Point mutations in a minibinder against a DUF5615 domain-containing protein

The target was a DUF5615 domain-containing protein from the Microgenomates group.

Target sequence: MSKNKSQQSKKEKFRLLLDSAFAKPEFFPKLRKKTNLAHMVHDYSMSPQAEDEEIYQKATKENRFVLTVNFKDFKKLVKKGRSGIIGIDSYLTNDQIDEFVSDFVSGKDSEDFIGKAIKI

Starting binder sequence: SPFYSPEERAYLERVRDLFAEFVRRNGLDSDERLRWFQGFYNEFVGRLPGENPEDLFREFFRRHGIPVR

Predicted complex (target, then binder):
């Protein structure tokens, strides 16, 4: 199936889902400007104790990448054609997360990462 | 991660492990997805190299009205 070249020349911005380990999206102002940032608890009213499978299923339904500090656990769930997983270290401040993830997503097409698990 | 030397990373991983054990030992809901460690780290990262981590854990939880031993 072919697409219009002008539509395909645009890079798709990341749509991210923060798991319960993260602060609210307003604590990540740079990332919030560069992506569509949502939080599993504060934006979707999910239980903070939701299982990783439930979080991954929600991310897939909402076309979001899971941003997580639990990469090892989420890597096991990733499937081709479904949501991607972006893992980071748990010992980062909000400012470090904001800068580091923002730098990662800059200039990248999120379509290239669908169904992949990447620890950055 | 680009923020830490290998030595710093090893230390911080140890601190994270100690934090998880401390939380479990105190009967707290210890799911890191609930931001316990992230909240602690954001508040205490500047003091970690010079102070005992468990003393800082106690200070963190007590500041948030959570009794610990």
């Amino acid at each position: 199936m072919s697409k219009n070249k002008s539509q395909q020349s645009k890079k798709e911005k990341f749509r991210l889902l923060l798991d319960s380990a993260f602060a609210k999206p307003e604590f990540f102002p740079k990332l919030r400007k560069k992506t569509n940032l949502a939080h599993m608890v504060h934006d979707y009213s999910m239980s903070p104790q939701a299982e990783d499978e439930e979080i991954y299923q929600k991310a897939t339904k909402e076309n979001r990448f899971v941003l997580t500090v639990n990469f090892k656990d989420f890597k096991k769930l990733v499937k081709k054609g479904r949501s991607g997983i972006i893992g980071i270290d748990s010992y980062l401040t909000n400012d470090q997360i904001d800068e580091f993830v923002s730098d990662f997503v800059s200039g990248k097409d999120s379509e290239d990462f669908i169904g992949k698990a990447i620890k950055i | 991660s680009p923020f830490y030397s290998p030595e710093e990373r090893a230390y911080l991983e140890r601190v994270r492990d100690l934090f998880a054990e401390f939380v479990r030992r105190n009967g707290l809901d210890s799911d890191e997805r609930l931001r316990w460690f992230q909240g602690f780290y954001n508040e205490f990262v500047g003091r970690l190299p010079g102070e005992n981590p468990e003393d800082l854990f106690r200070e963190f939880f007590r500041r948030h009205g959570i009794p610990v031993r």

All structures and binding outcomes described here were computed, and none was measured.

1. E13→D rendered the binder less sticky, by prediction, than the template (the best design so far, here the starting sequence). In the binder's first helix, E13 had rested against target Y91. Aspartate kept the charge but was one methylene shorter, which may have cost it that contact, although the variant could not be placed reliably on the target.

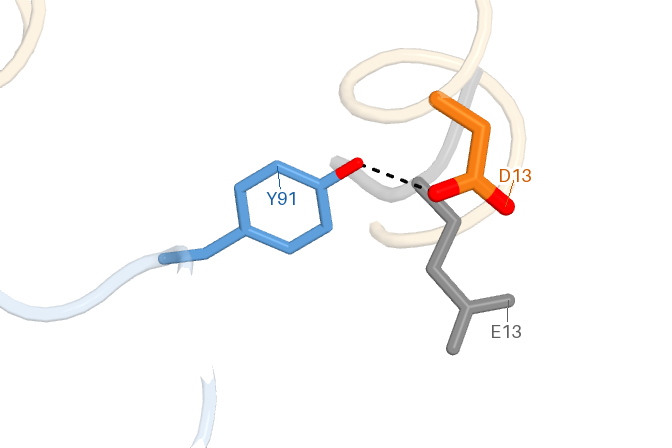
E13→D beside target Y91, with the old side chain in gray, the new one in orange and the target in blue. In every panel, a dashed line is a polar contact in that particular model; the discussion ignores those that don't recur across predictions.

2. The E32→D variant's predicted affinity was lower than the template's. Binder E32, in the second helix, had made no consistent contact with the target, and the variant's binding mode was uncertain, so the contacts did not explain the loss.

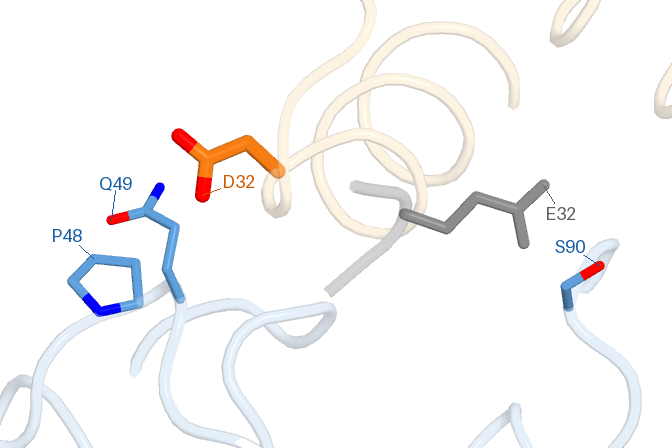
E32→D superimposed on the template's pose, with target P48, Q49 and S90.

3. P2→E was computed to be unfavorable for binding. In the binder's N-terminal loop, P2 had lain against target F100. The variant gave no dependable complex, but a flexible, charged glutamate was plausibly a poorer partner for an aromatic ring than the rigid, nonpolar proline.

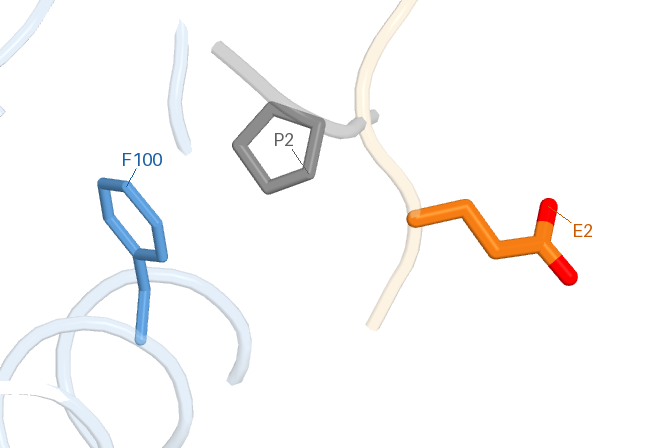
P2→E superimposed on the template's pose, with target F100.

4. The R35→I variant's engagement with the target was expected to fade. R35, in the binder's second helix, had leaned on target A21. The shorter, β-branched isoleucine may have lacked the reach or flexibility to do the same, though no reliable bound structure emerged to show this.

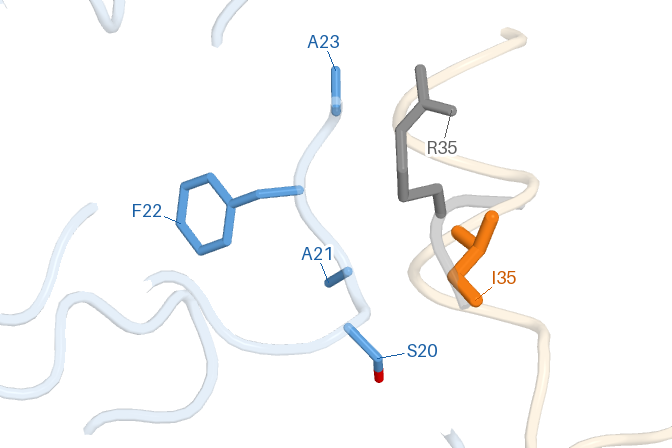
R35→I with target S20, A21, F22 and A23.

5. In the calculations, R33→G left the binder less adherent to the target. Binder R33 had no lasting partner across the interface, and the variant's placement was unresolved. Because glycine favors helices poorly, the cost may have arisen within the second helix itself.

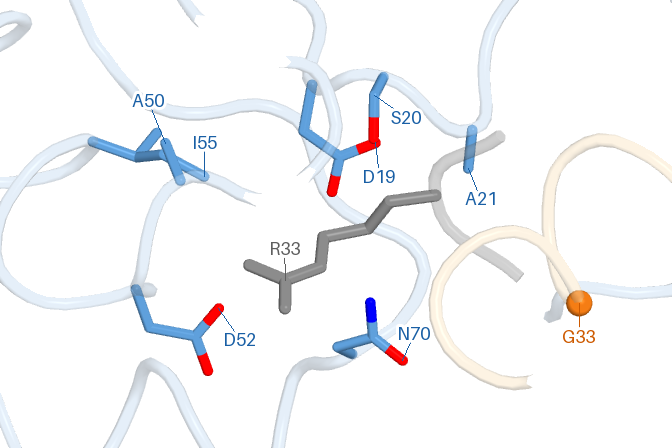
R33→G superimposed on the template's pose, with target D19, S20, A21, A50, D52, I55 and N70.

6. The modelled affinity of the D29→F variant fell below the template's. D29, in the loop before the binder's second helix, had only grazed target Q49, and the variant found no convincing position on the target. A bulky aromatic ring perhaps suited this polar margin poorly.

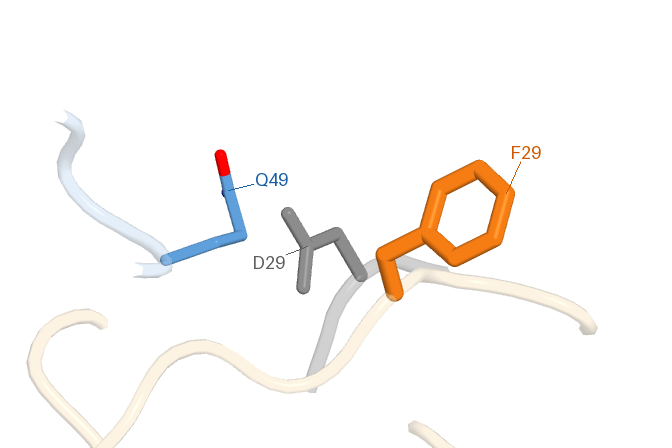
D29→F superimposed on the template's pose, with target Q49.

7. N42→G was detrimental to predicted binding. From the binder's second helix, N42 had fitted against target T93 and N94 and hydrogen-bonded to both the backbone and the side chain of N94. The variant's bound geometry was uncertain, but the absence of an amide side chain to form those bonds was a likely cause.

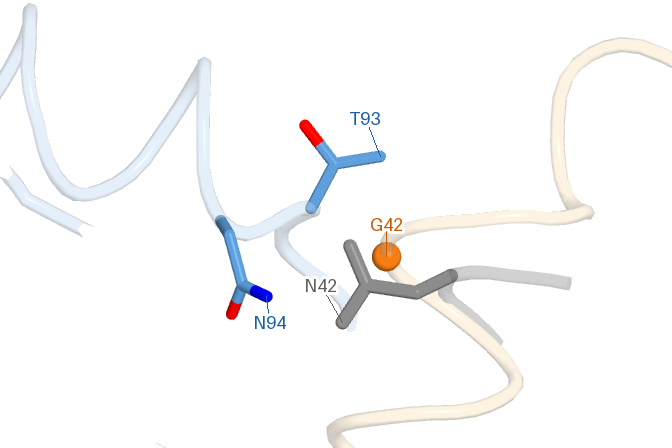
N42→G with target T93 and N94.

8. Engagement was predicted to weaken in the E13→Q variant. Glutamine preserved the length with which binder E13 had reached target Y91, yet no trustworthy complex resulted. Taken with E13→D, this suggested that neither length nor negative charge alone could replace glutamate.

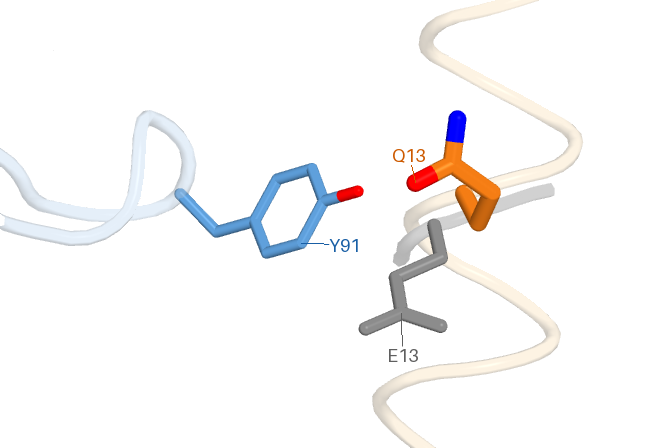
E13→Q with target Y91.

9. As modelled, N42→H loosened the binder's hold on the target. Its bound arrangement remained in doubt. Histidine can donate and accept hydrogen bonds, but its larger ring probably could not reproduce the fit of the asparagine amide against target T93 and N94.

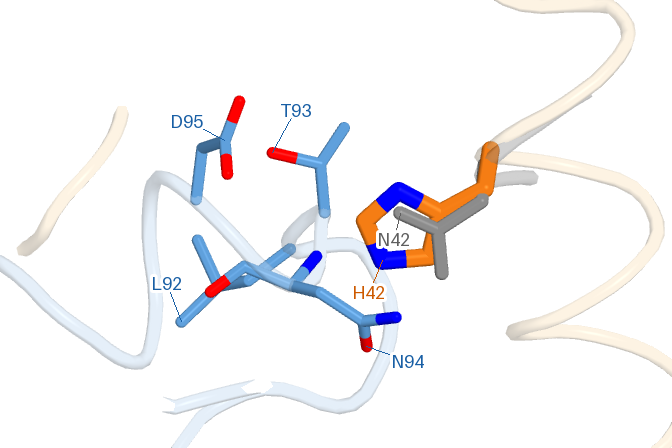
N42→H superimposed on the template's pose, with target L92, T93, N94 and D95.

10. The R9→S variant's predicted affinity was higher than the template's. In the binder's first helix, R9 had formed a salt bridge with target D89 and lain against target Y91, whereas serine merely brushed Y91. These diminished contacts did not account for the gain, though arginine may have cost more to desolvate and immobilize than its ion pair returned. This variant became the template.

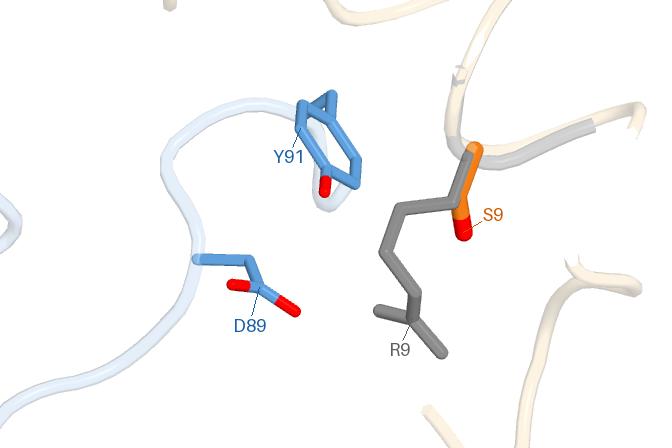
R9→S with target D89 and Y91.

11. R35→M was unfavorable for computed binding. Methionine retained the contact that binder R35 had made with target A21 and added one with target S20, so wider contact alone was not enough. Since isoleucine had also fared worse, arginine's charge or polarity may have mattered here.

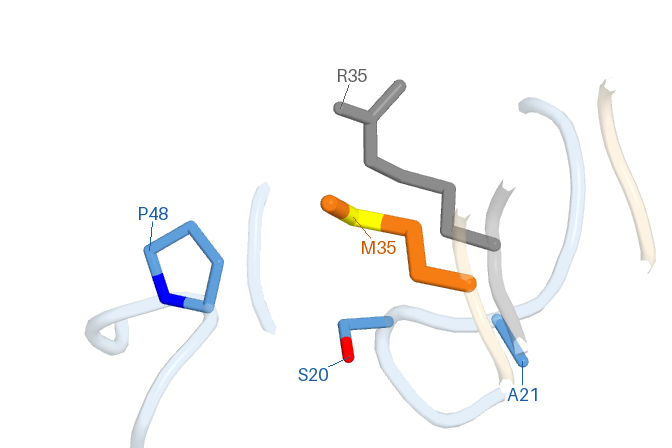
R35→M with target S20, A21 and P48.

12. The L34→I variant's engagement was expected to fade sharply. L34, in the binder's second helix, had made a hydrophobic contact with target V69, whereas the variant could not be positioned with confidence. The two residues being isomers, shape was the probable cause: branching next to the backbone may have disturbed the helix or its fit against the valine.

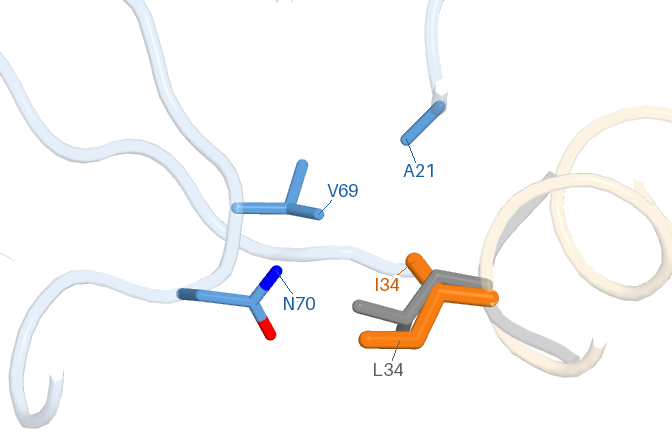
L34→I with target A21, V69 and N70.

13. In the prediction, F3→L made the binder less sticky toward the target. From the binder's N-terminal loop, F3 had spanned target L92, Q96 and F100, of which leucine reached only Q96. The broad aromatic ring was apparently needed to cover the hydrophobic part of this patch.

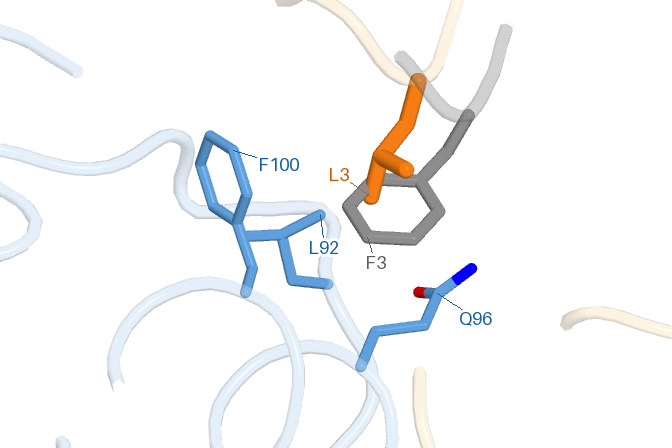
F3→L with target L92, Q96 and F100.

14. The Y41→I variant's computed affinity was far higher than the template's. In the binder's second helix, isoleucine met the same target residues as tyrosine had, Y91, L92 and T93, but the surrounding interface shifted. Binder Y4 gained contact with target Q96 and lost its hydrogen bond to the backbone of target Y91. Binder S9 gained a hydrogen bond to Y91, while binder E13 lost one and came near the like charge of target D89. The smaller, nonpolar side chain may have let the binder seat itself better overall. The mutation joined R9→S in the template.

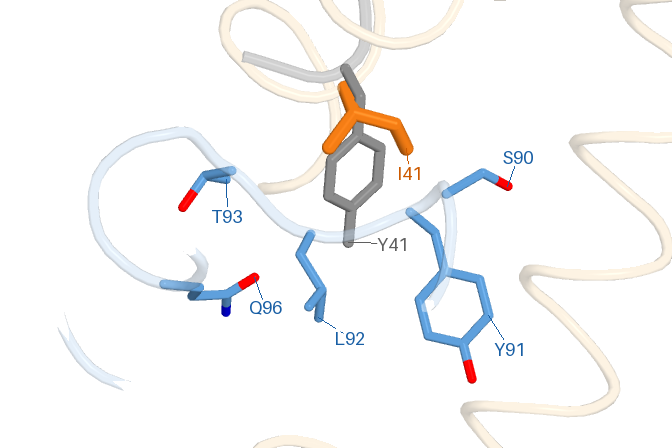
Y41→I with target S90, Y91, L92, T93 and Q96.

15. R16→K was about neutral for predicted binding. In the template's first helix, R16 only skimmed target S90, whereas lysine settled against it and formed a hydrogen bond. Such a bond may have done little more than replace one with water. The template kept arginine.

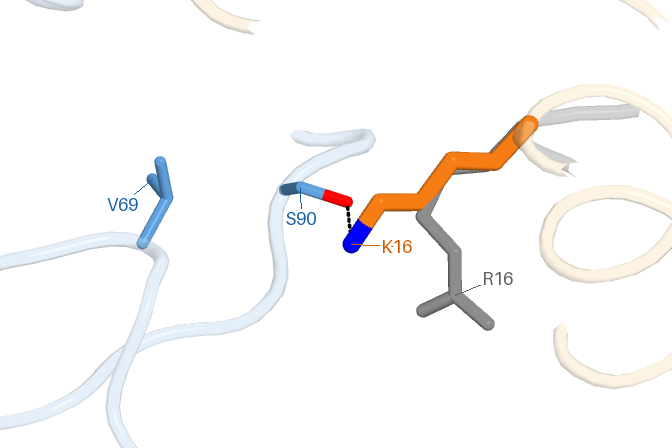
R16→K with target V69 and S90.

16. The L34→F variant's modelled engagement remained roughly steady. Phenylalanine lay against target V69 and N70, just as binder L34 did. Its tolerance supported the inference that β-branching, which leucine and phenylalanine both lack, had been the difficulty with isoleucine. Leucine was retained.

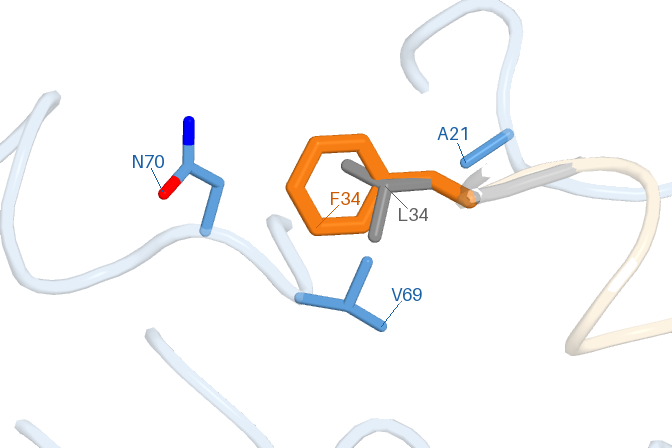
L34→F with target A21, V69 and N70.

17. By calculation, S1→A left the binder about as sticky as before. The binder's N-terminal serine had made only glancing contact with target D89 and L92, and alanine made none that persisted. Binder L34 also lost contact with target V69, without evident cost. The serine hydroxyl seemed to contribute little, and the template was unchanged.

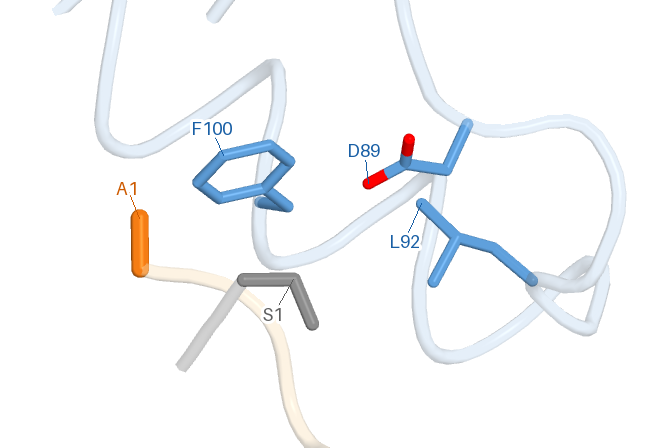
S1→A with target D89, L92 and F100.

18. The F37→N variant's predicted affinity was far lower than the template's. F37, in the binder's second helix, had pressed against target S90 and Y91, while asparagine scarcely reached S90. Although binder R16 gained contact with S90, binder E32 lost a hydrogen bond to target Q49, and binder L34 and R35 parted from target V69 and A21, respectively. The ring therefore appeared to anchor the preceding stretch of helix as well as its own site.

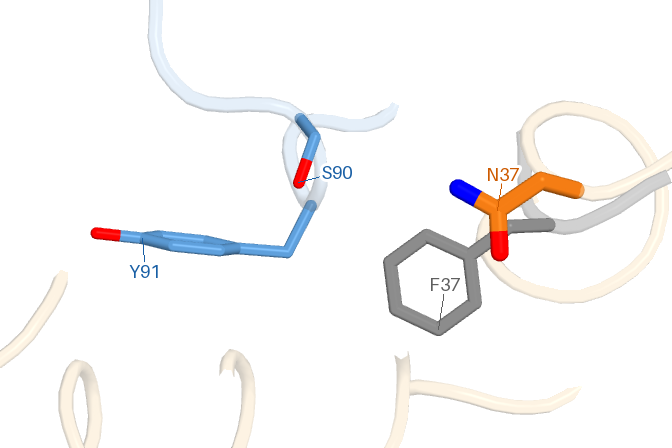
F37→N with target S90 and Y91.

19. D31→R was predicted to be favorable for binding. Near the start of the binder's second helix, D31 had hardly reached target Q49. Arginine lay against that glutamine and hydrogen-bonded to it, probably because it was longer and could donate to the amide. Binder I41 lost its contact with target L92, but the mutation was carried forward.

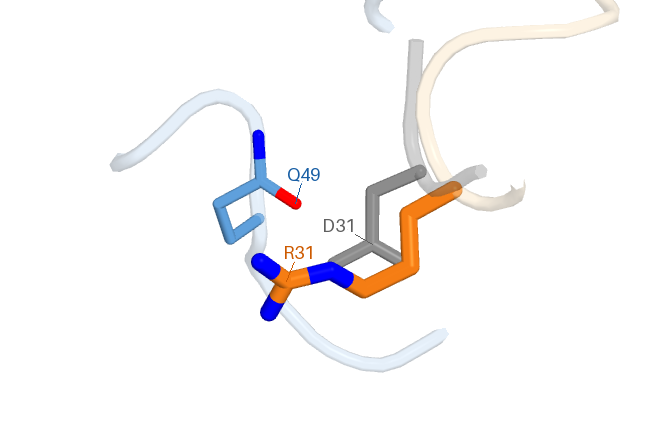
D31→R with target Q49.

The best design overall was R9→S + D31→R + Y41→I. It had a confidently modelled interface and was predicted to bind far better than the starting binder.

Final binder sequence: SPFYSPEESAYLERVRDLFAEFVRRNGLDSRERLRWFQGFINEFVGRLPGENPEDLFREFFRRHGIPVR

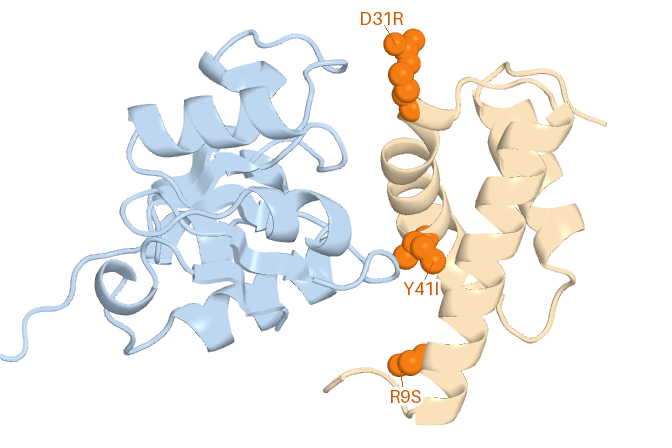
The whole final complex, with the target in pale blue, the binder in pale orange and the side chains of R9→S + D31→R + Y41→I as orange spheres.

The predictions favored a binder built around the target segment from S90 to N94. Target Y91 was surrounded by binder Y4, S9, L12, E13, F37 and I41. Among the residues compared, the preferences were an aromatic ring at binder position 37, a compact aliphatic side chain at 41, a small polar one at 9 and glutamate at 13. Binder N42 supplied an amide that hydrogen-bonded to target N94, and binder Q38, which was never varied, bonded to the backbone of target L92.

On one flank, the predictions favored binder P2 against target F100 and the ring of binder F3 across target L92, Q96 and F100. On the other, they favored the long polar side chains of binder R31 and E32 at target Q49, leucine or phenylalanine at binder position 34 against target V69 and N70, and binder R35 beside target A21. Binder positions 1 and 16 tolerated conservative mutations.

The changes most to be avoided, by prediction, were a small polar residue at binder position 37 and a β-branched one at 34. Predicted binding also suffered when N42 or E13 was replaced, E32 shortened, position 2 charged, position 3 made aliphatic or position 35 made nonpolar, and when phenylalanine was placed at 29 or glycine at 33.